A minibinder against a bacterial CHRD domain-containing protein

The target was a CHRD domain-containing protein from a Gammaproteobacteria bacterium, possibly a single domain of it. Its site lay mostly on beta strands, where aliphatic and aromatic side chains mingled with lysines and glutamates. All structures and binding effects described here were predicted by computation, and none was measured in a laboratory.

Target sequence: MKKNKLFSATRIASVSALALTFGIWSNGALAMQDKLVAKKIEKKEDAVYAAKLSGFSSIPSVYTPAYGTFKAIPGKYGKYIYFEMYYEYLKGEARSAHLHFGQKFANGGGIIATLCGGAYTKPCPAYSGWVKGKITYKDIEGPQSQGIYPGDIKSAIKVLKKGLTYINVHTSKFPKGELRGQVLPVDL

Starting binder, 63 residues: MDIERVILFSREFRAVLAERGKPLLVLVLTKSGRMRAVRVTPEEYEALRRLARERRVYVLTSD

Predicted structure:
Amino acid sequence: MKKNKLFSATRIASVSALALTFGIWSNGALAMQDKLVAKKIEKKEDAVYAAKLSGFSSIPSVYTPAYGTFKAIPGKYGKYIYFEMYYEYLKGEARSAHLHFGQKFANGGGIIATLCGGAYTKPCPAYSGWVKGKITYKDIEGPQSQGIYPGDIKSAIKVLKKGLTYINVHTSKFPKGELRGQVLPVDL
Amino acid sequence: MDIERVILFSREFRAVLAERGKPLLVLVLTKSGRMRAVRVTPEEYEALRRLARERRVYVLTSD
């Protein structure tokens, strides 16, 4: 009932009987899950851009227990991108993480901005943690070879909105990247 | 659809959402691998924060 995977917590999808899934008795989790399943947001303009980060999405693919998420939102006047990234269970020690300009399977997409582990950023949490920050024009590195000049926050936001950016987390064990995910508008 | 994770936004992220005129949202990662935004009430949001303290694998927050 409790363990279908390697997670240490009691997995509830359990008996999958509604009475026992997440325990109708500890009603908060089950009730909230049911509400979330029933709700949908009618989208006019995408405001949130997100990615699931995995080793299987890396190029080349990486077999790792590591998992991550990324979310971002451009500010109202297009002067910054606020982001929050999380990862856990990295096999290697995180050295840097970047927002790249490229399609989902692009190899070698250029760096738009460094999220952690750069000269003007906080260091990356070694194996798990949160990375949060605001990307402004000062943080846009390019890539000039792909037509985005340093400082061009407007073009960076445009390619983010088009789903043409990805996150890559580089570690000591996987310098080419341990985690990767394409950043897409959050959709139904 | 089965939920794999609910991801909460930090106070800072929610401030940007509000600045953009967006409602209070959470992200839902489904077991099929899709991400969706879900509108929640302040009460529902607080219930999710409490669950995050109790069930780390299910609900993620940086707050």

In the starting model, Phe13 of the binder's first helix lay against the target's Val48, Lys71, Ala72, Ile73, Tyr82 and Glu84. The binder's strands and loops covered the neighboring surface. Each mutant was made from the current lead, initially this design, and compared with it.

The mutant M1A, E44N was computed to be about neutral and was not kept. Neither position, one at the binder's N terminus and one in its second helix, held a steady contact before or after, which probably explained the indifference.

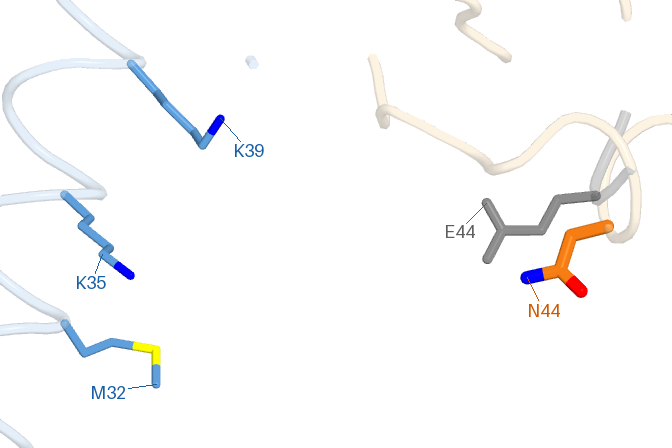
E44N near target Met32, Lys35 and Lys39, with the old side chain gray, the new one orange and target residues blue, as in all close-ups. Dashes in these pictures mark polar contacts in a single prediction; some don't hold up in repeat predictions, and the text doesn't count them.

I7P with K22T was expected to give a much weaker binder, and no reliable pose emerged. Ile7, in the binder's first strand, had rested on the target's Thr69 and Lys71, while loop residue Lys22 had no stable partner. Proline lacks an amide hydrogen and may have disrupted the strand, although the mutations were not separated.

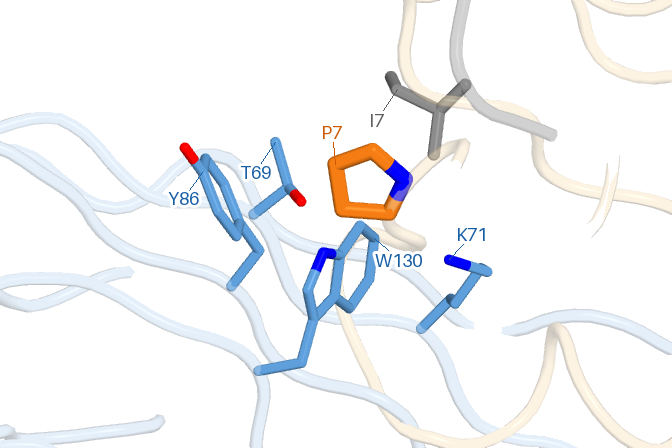
I7P laid onto the earlier pose, with target Thr69, Lys71, Tyr86 and Trp130.

The pair E44Y, Y58K was computed to be favorable and became the current lead. The binder shifted, and Tyr44 in its second helix met the target's Ala9, far from the main site in sequence, where Glu44 had touched nothing steadily. Loop position 58 remained out of contact. An aromatic ring suits a small nonpolar partner, but neither mutation could be credited alone.

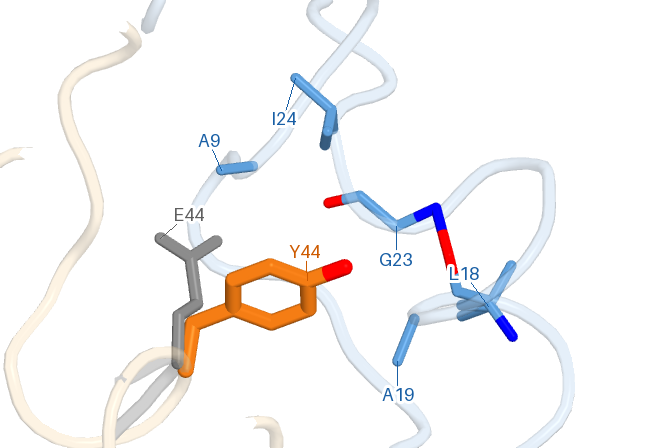
E44Y with target Ala9, Leu18, Ala19, Gly23 and Ile24, the old binder laid onto the new pose.

Combining L27Y and A47F was computed to be strongly unfavorable. Leu27, in the second strand, had touched the target's Lys71 and Val186, and tyrosine reached Val48 and Ala50 as well. Position 47 in the second helix made no contact either way. The pose moved, and binder Leu17 left the target's Ile73, suggesting that added bulk at one or both positions disturbed the fit.

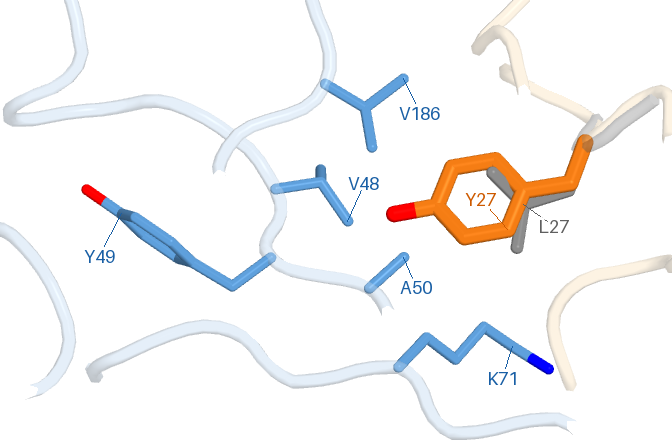
L27Y with target Val48, Tyr49, Ala50, Lys71 and Val186, the old binder laid onto the new pose.

With F13H and P23A, a far weaker binder was expected. His13 retained none of the phenylalanine's contacts, and the displaced binder also lost the packing of its Glu12 on the target's Tyr82. Loop position 23 had no steady partner in either form. The smaller, more polar imidazole probably suited this largely nonpolar patch poorly, though losing the proline may have contributed.

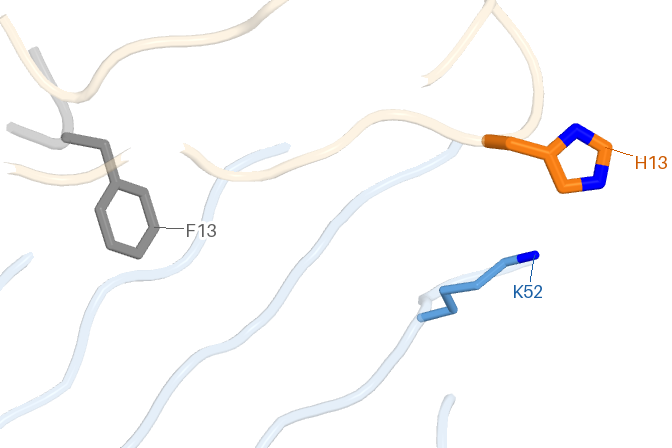
F13H with target Lys52, the old binder laid onto the new pose.

F9P alone was computed to be favorable, and this mutant took over as the current lead. Phe9, in the loop before the first helix, had lain on the target's Val48 and Lys71, whereas proline only grazed Lys71 and Glu84. As the pose adjusted, binder Ser10 gained a backbone hydrogen bond to target Glu84, binder Val16 reached target Tyr82, and binder Arg20 formed a salt bridge with target Asp46. A stiffer loop may have seated the helix better.

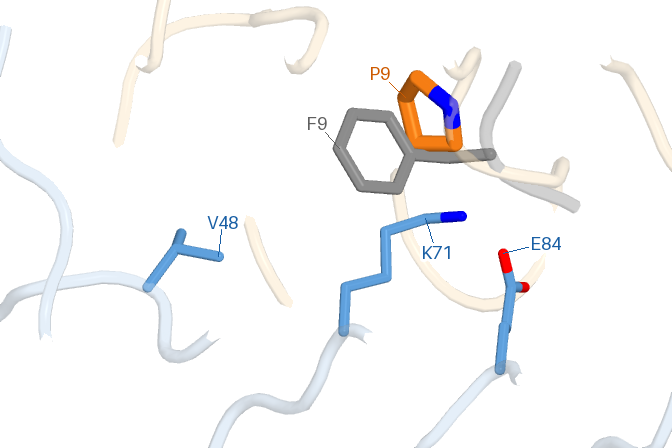
F9P with target Val48, Lys71 and Glu84.

K22F together with L25I was expected to make a stronger binder, and both were carried into the current lead. Lys22 had been hydrogen-bonded to the backbone of the target's Asp46. Phenylalanine instead packed on Asp46, Ile73 and Leu188, while position 25 in the second strand traded the target's Val48 for Leu188. The pose shifted and the binder's Arg20 lost its salt bridge, so the new nonpolar cluster apparently outweighed the polar contacts given up.

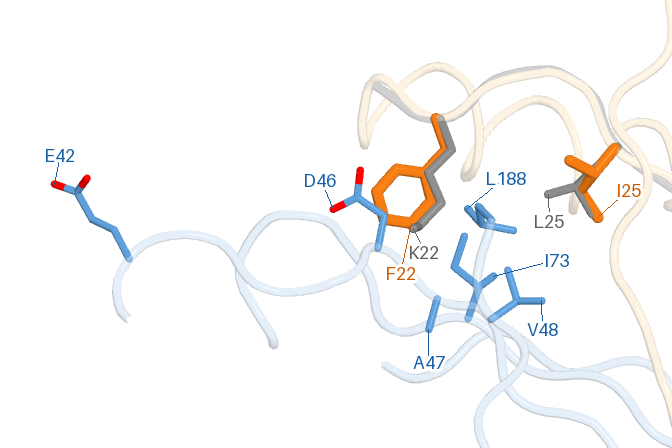
K22F and L25I with target Glu42, Asp46, Ala47, Val48, Ile73 and Leu188.

For S10N with R20M, the computed effect was roughly neutral, and the lead stood. Asn10 preserved serine's hydrogen bonds to the target's Glu84 and added one to Tyr82. Met20, in the first helix, still lay on the target's Gly75 and Lys76 but could not replace arginine's hydrogen bond to the Pro74 backbone. Gains and losses may have canceled.

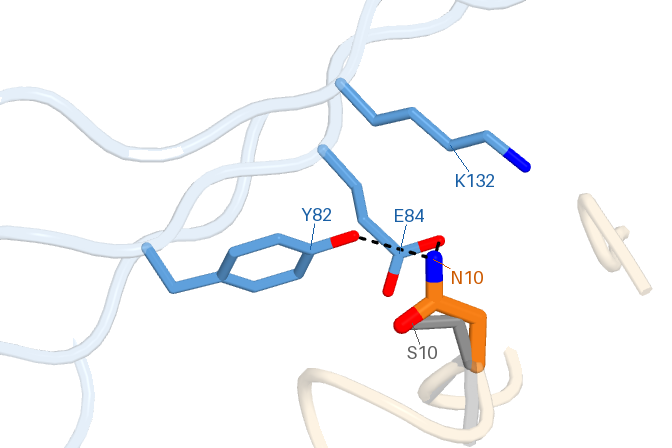
S10N with target Tyr82, Glu84 and Lys132, the old binder laid onto the new pose.

The loop mutations L8I and L60I were computed to be unfavorable. Position 8 lost its backbone hydrogen bond to the target's Lys71 and merely brushed Trp130. Ile60 kept leucine's partners, target Tyr86 and Trp130, but binder Thr61 lost its backbone bond to Trp130. Isoleucine branches close to the main chain and may have strained either loop.

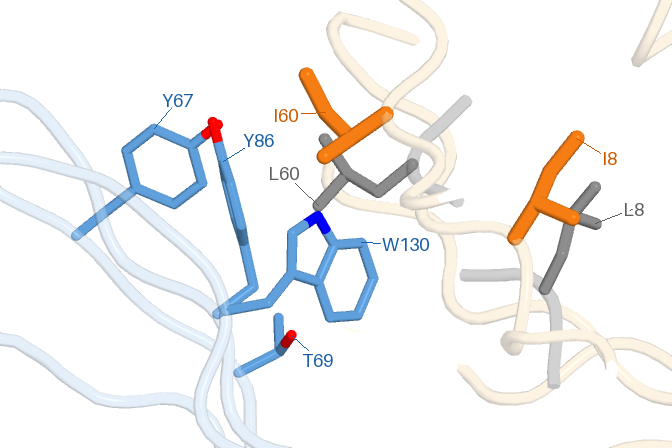
L60I and L8I with target Tyr67, Thr69, Tyr86 and Trp130.

A mutant bearing R5T and R39I was expected to be a much weaker binder and could not be placed with confidence. Arg5, in the first strand, had packed on and hydrogen-bonded to the target's Tyr67, while Arg39 in the third strand only skimmed Leu188. Threonine was plausibly too short to replace Arg5, but the pair also removed two positive charges.

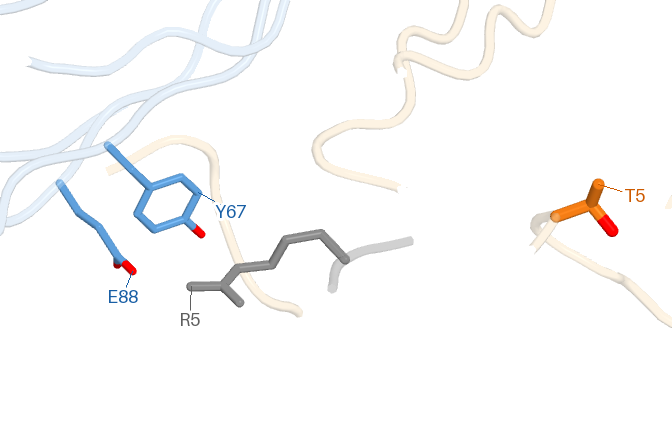
R5T laid onto the earlier pose, with target Tyr67 and Glu88.

E12D plus F13V, both in the first helix, was computed to be highly unfavorable. Asp12 stayed on the target's Tyr82 and no longer sat near the like charge of Glu84. Val13 kept the target's Ile73, Tyr82 and Glu84 but lost Val48, Lys71 and Ala72, and the binder moved. Valine probably underfilled the patch, though either mutation could have done the damage.

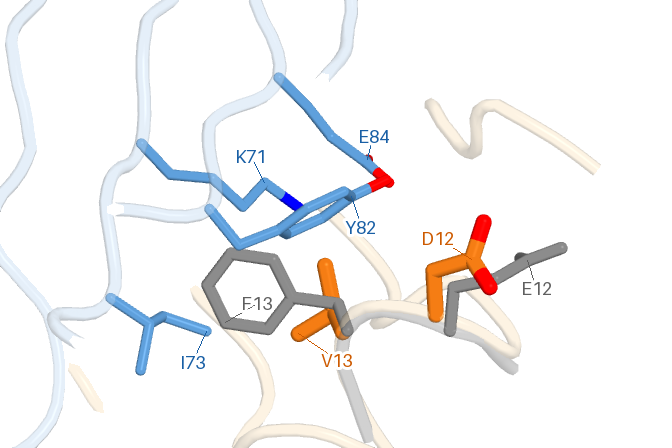
F13V and E12D with target Lys71, Ile73, Tyr82 and Glu84, the old binder laid onto the new pose.

E12D by itself was also expected to yield a far weaker binder, with no dependable pose. The preceding result therefore could not be assigned to valine alone. Glu12 had packed on the target's Tyr82 despite the nearby Glu84. Aspartate has the same charge but is shorter and less suited to helices, and either difference may have mattered.

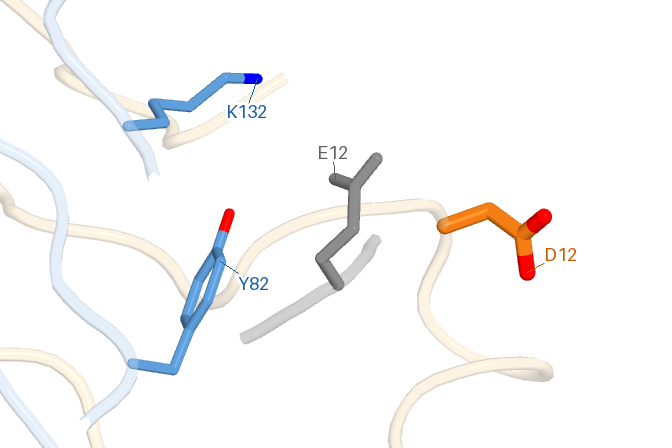
E12D laid onto the earlier pose, with target Tyr82 and Lys132.

Introducing I7S and P23K was computed to be unfavorable. Ser7 exchanged isoleucine's packing on the target's Thr69 for a hydrogen bond to Lys71, and Lys23 lost proline's faint contact with the target's Leu188. The new bond seemingly did not repay the loss of nonpolar surface or loop rigidity.

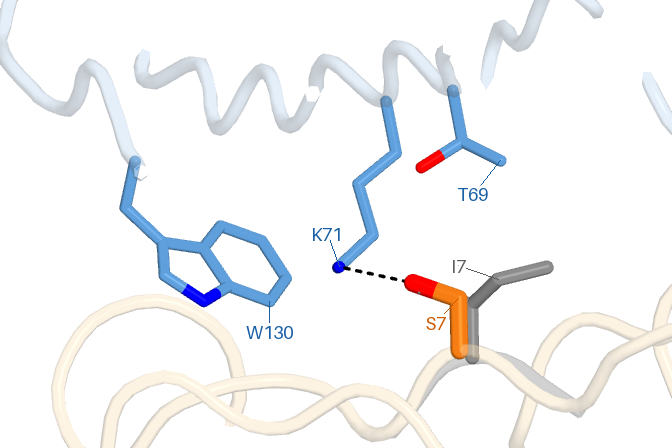
I7S with target Thr69, Lys71 and Trp130.

The single mutation S10R was expected to produce a much weaker binder. Arginine lay against the target's Glu84 without serine's hydrogen bonds and brought its positive charge close to the target's Lys132. The pose shifted as well. Since asparagine had been tolerated here, size and charge repulsion were the likely causes.

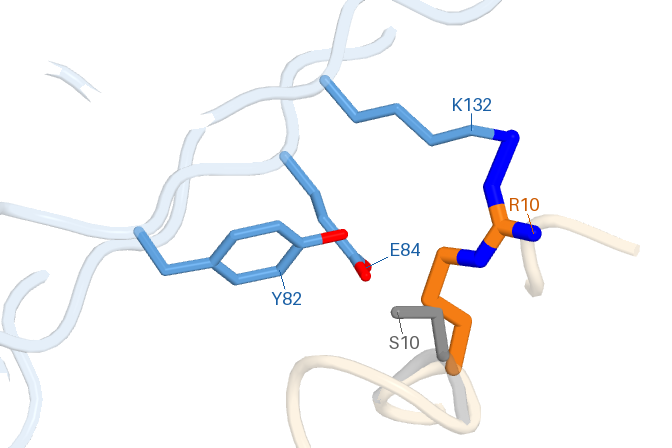
S10R with target Tyr82, Glu84 and Lys132.

L8A with F13Y was computed to be strongly unfavorable. Ala8 lost the backbone hydrogen bond to the target's Lys71, and Tyr13, in a shifted pose, no longer reached the target's Val48 or Ala72. The added hydroxyl may have been hard to accommodate in a close-fitting patch, although the smaller residue at position 8 could share responsibility.

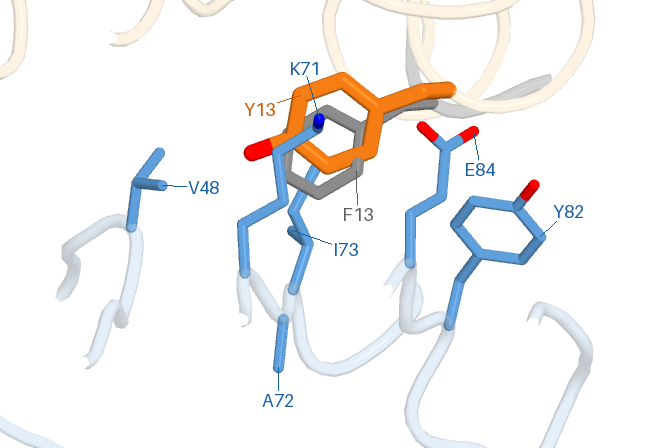
F13Y with target Val48, Lys71, Ala72, Ile73, Tyr82 and Glu84.

From F13R and L27A came a mutant expected to be a far weaker binder, for which no convincing pose was found. Both original side chains had rested on the target's Lys71. Placing a charge in the Phe13 patch while trimming Leu27 probably dismantled the nonpolar center of the interface.

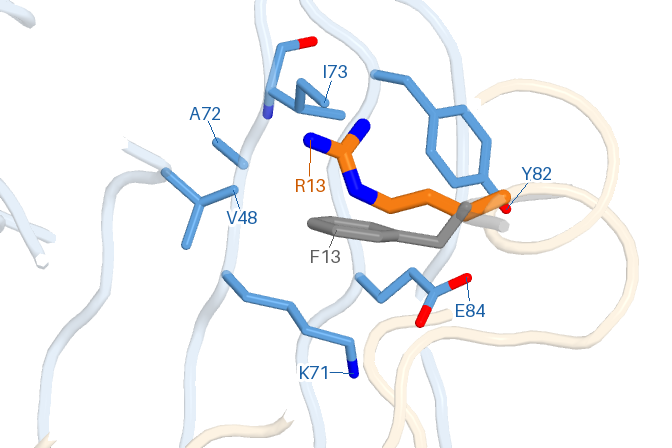
F13R laid onto the earlier pose, with target Val48, Lys71, Ala72, Ile73, Tyr82 and Glu84.

In the third strand, M35R and R36S together were computed to be very unfavorable. Met35 had covered the target's Ala50 and Thr69, but arginine lay on Tyr67 instead, and Ser36 lost a marginal contact with the target's Val186. The binder shifted, pulling its Ile7 off the target's Thr69. A charged group was probably a poor match for the small, uncharged residues beneath methionine.

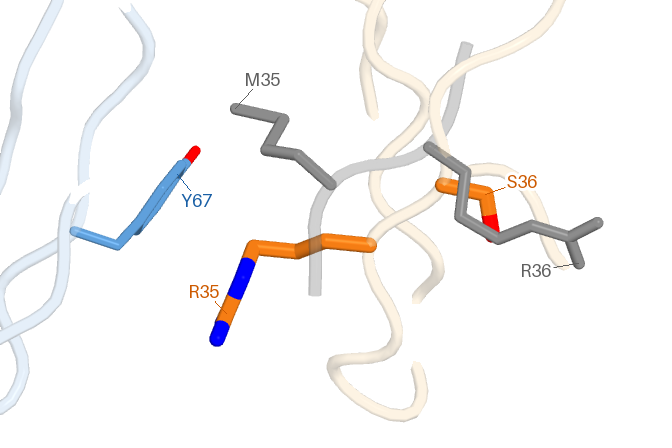
M35R and R36S with target Tyr67, the old binder laid onto the new pose.

L27M was computed to leave binding essentially unchanged and was not adopted. Methionine kept leucine's contact with the target's Lys71 and extended to Val48 and Val186, while binder Leu8 lost its backbone hydrogen bond to Lys71. A flexible nonpolar chain apparently fitted here, but wider contact brought no net benefit.

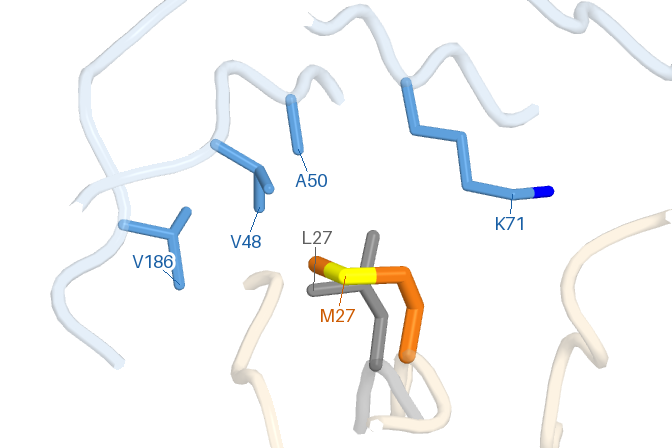
L27M with target Val48, Ala50, Lys71 and Val186.

The best design overall carried F9P, K22F, L25I, E44Y and Y58K. It was expected to be a much stronger binder than the starting design, and its interface was modeled with confidence.

Final sequence: MDIERVILPSREFRAVLAERGFPLIVLVLTKSGRMRAVRVTPEYYEALRRLARERRVKVLTSD

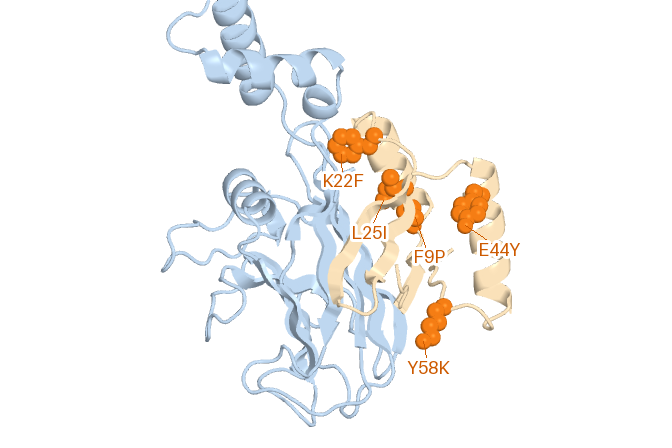
The whole final complex, with the target pale blue, the binder pale orange and side chains that differ from the start as orange spheres.

The predictions favored a binder with phenylalanine at position 13, spanning the target's Val48, Lys71, Ala72, Ile73, Tyr82 and Glu84. Every replacement fared badly, though each came with a second mutation. Around it they favored nonpolar side chains: Val16, Leu17 and Phe22 on the target's Ile73, Phe22 and Ile25 on its Leu188, Ile7 and Met35 on its Thr69, leucine or methionine at 27 on its Lys71, and Leu60 on its Tyr86 and Trp130. Tyr44 and Lys58 had no steady contacts in the final model, so their benefit remained unexplained.

Elsewhere the predictions favored proline at binder position 9, a small neutral hydrogen-bonding residue at 10 facing the target's Glu84, glutamate at 12 on its Tyr82 and, less certainly, arginine at 5 on its Tyr67. The clearest things to avoid were arginine at 10 and aspartate at 12. Paired mutations also argued against proline or serine at 7, replacing Leu8, tyrosine at 27 and positive charge at 13 or 35.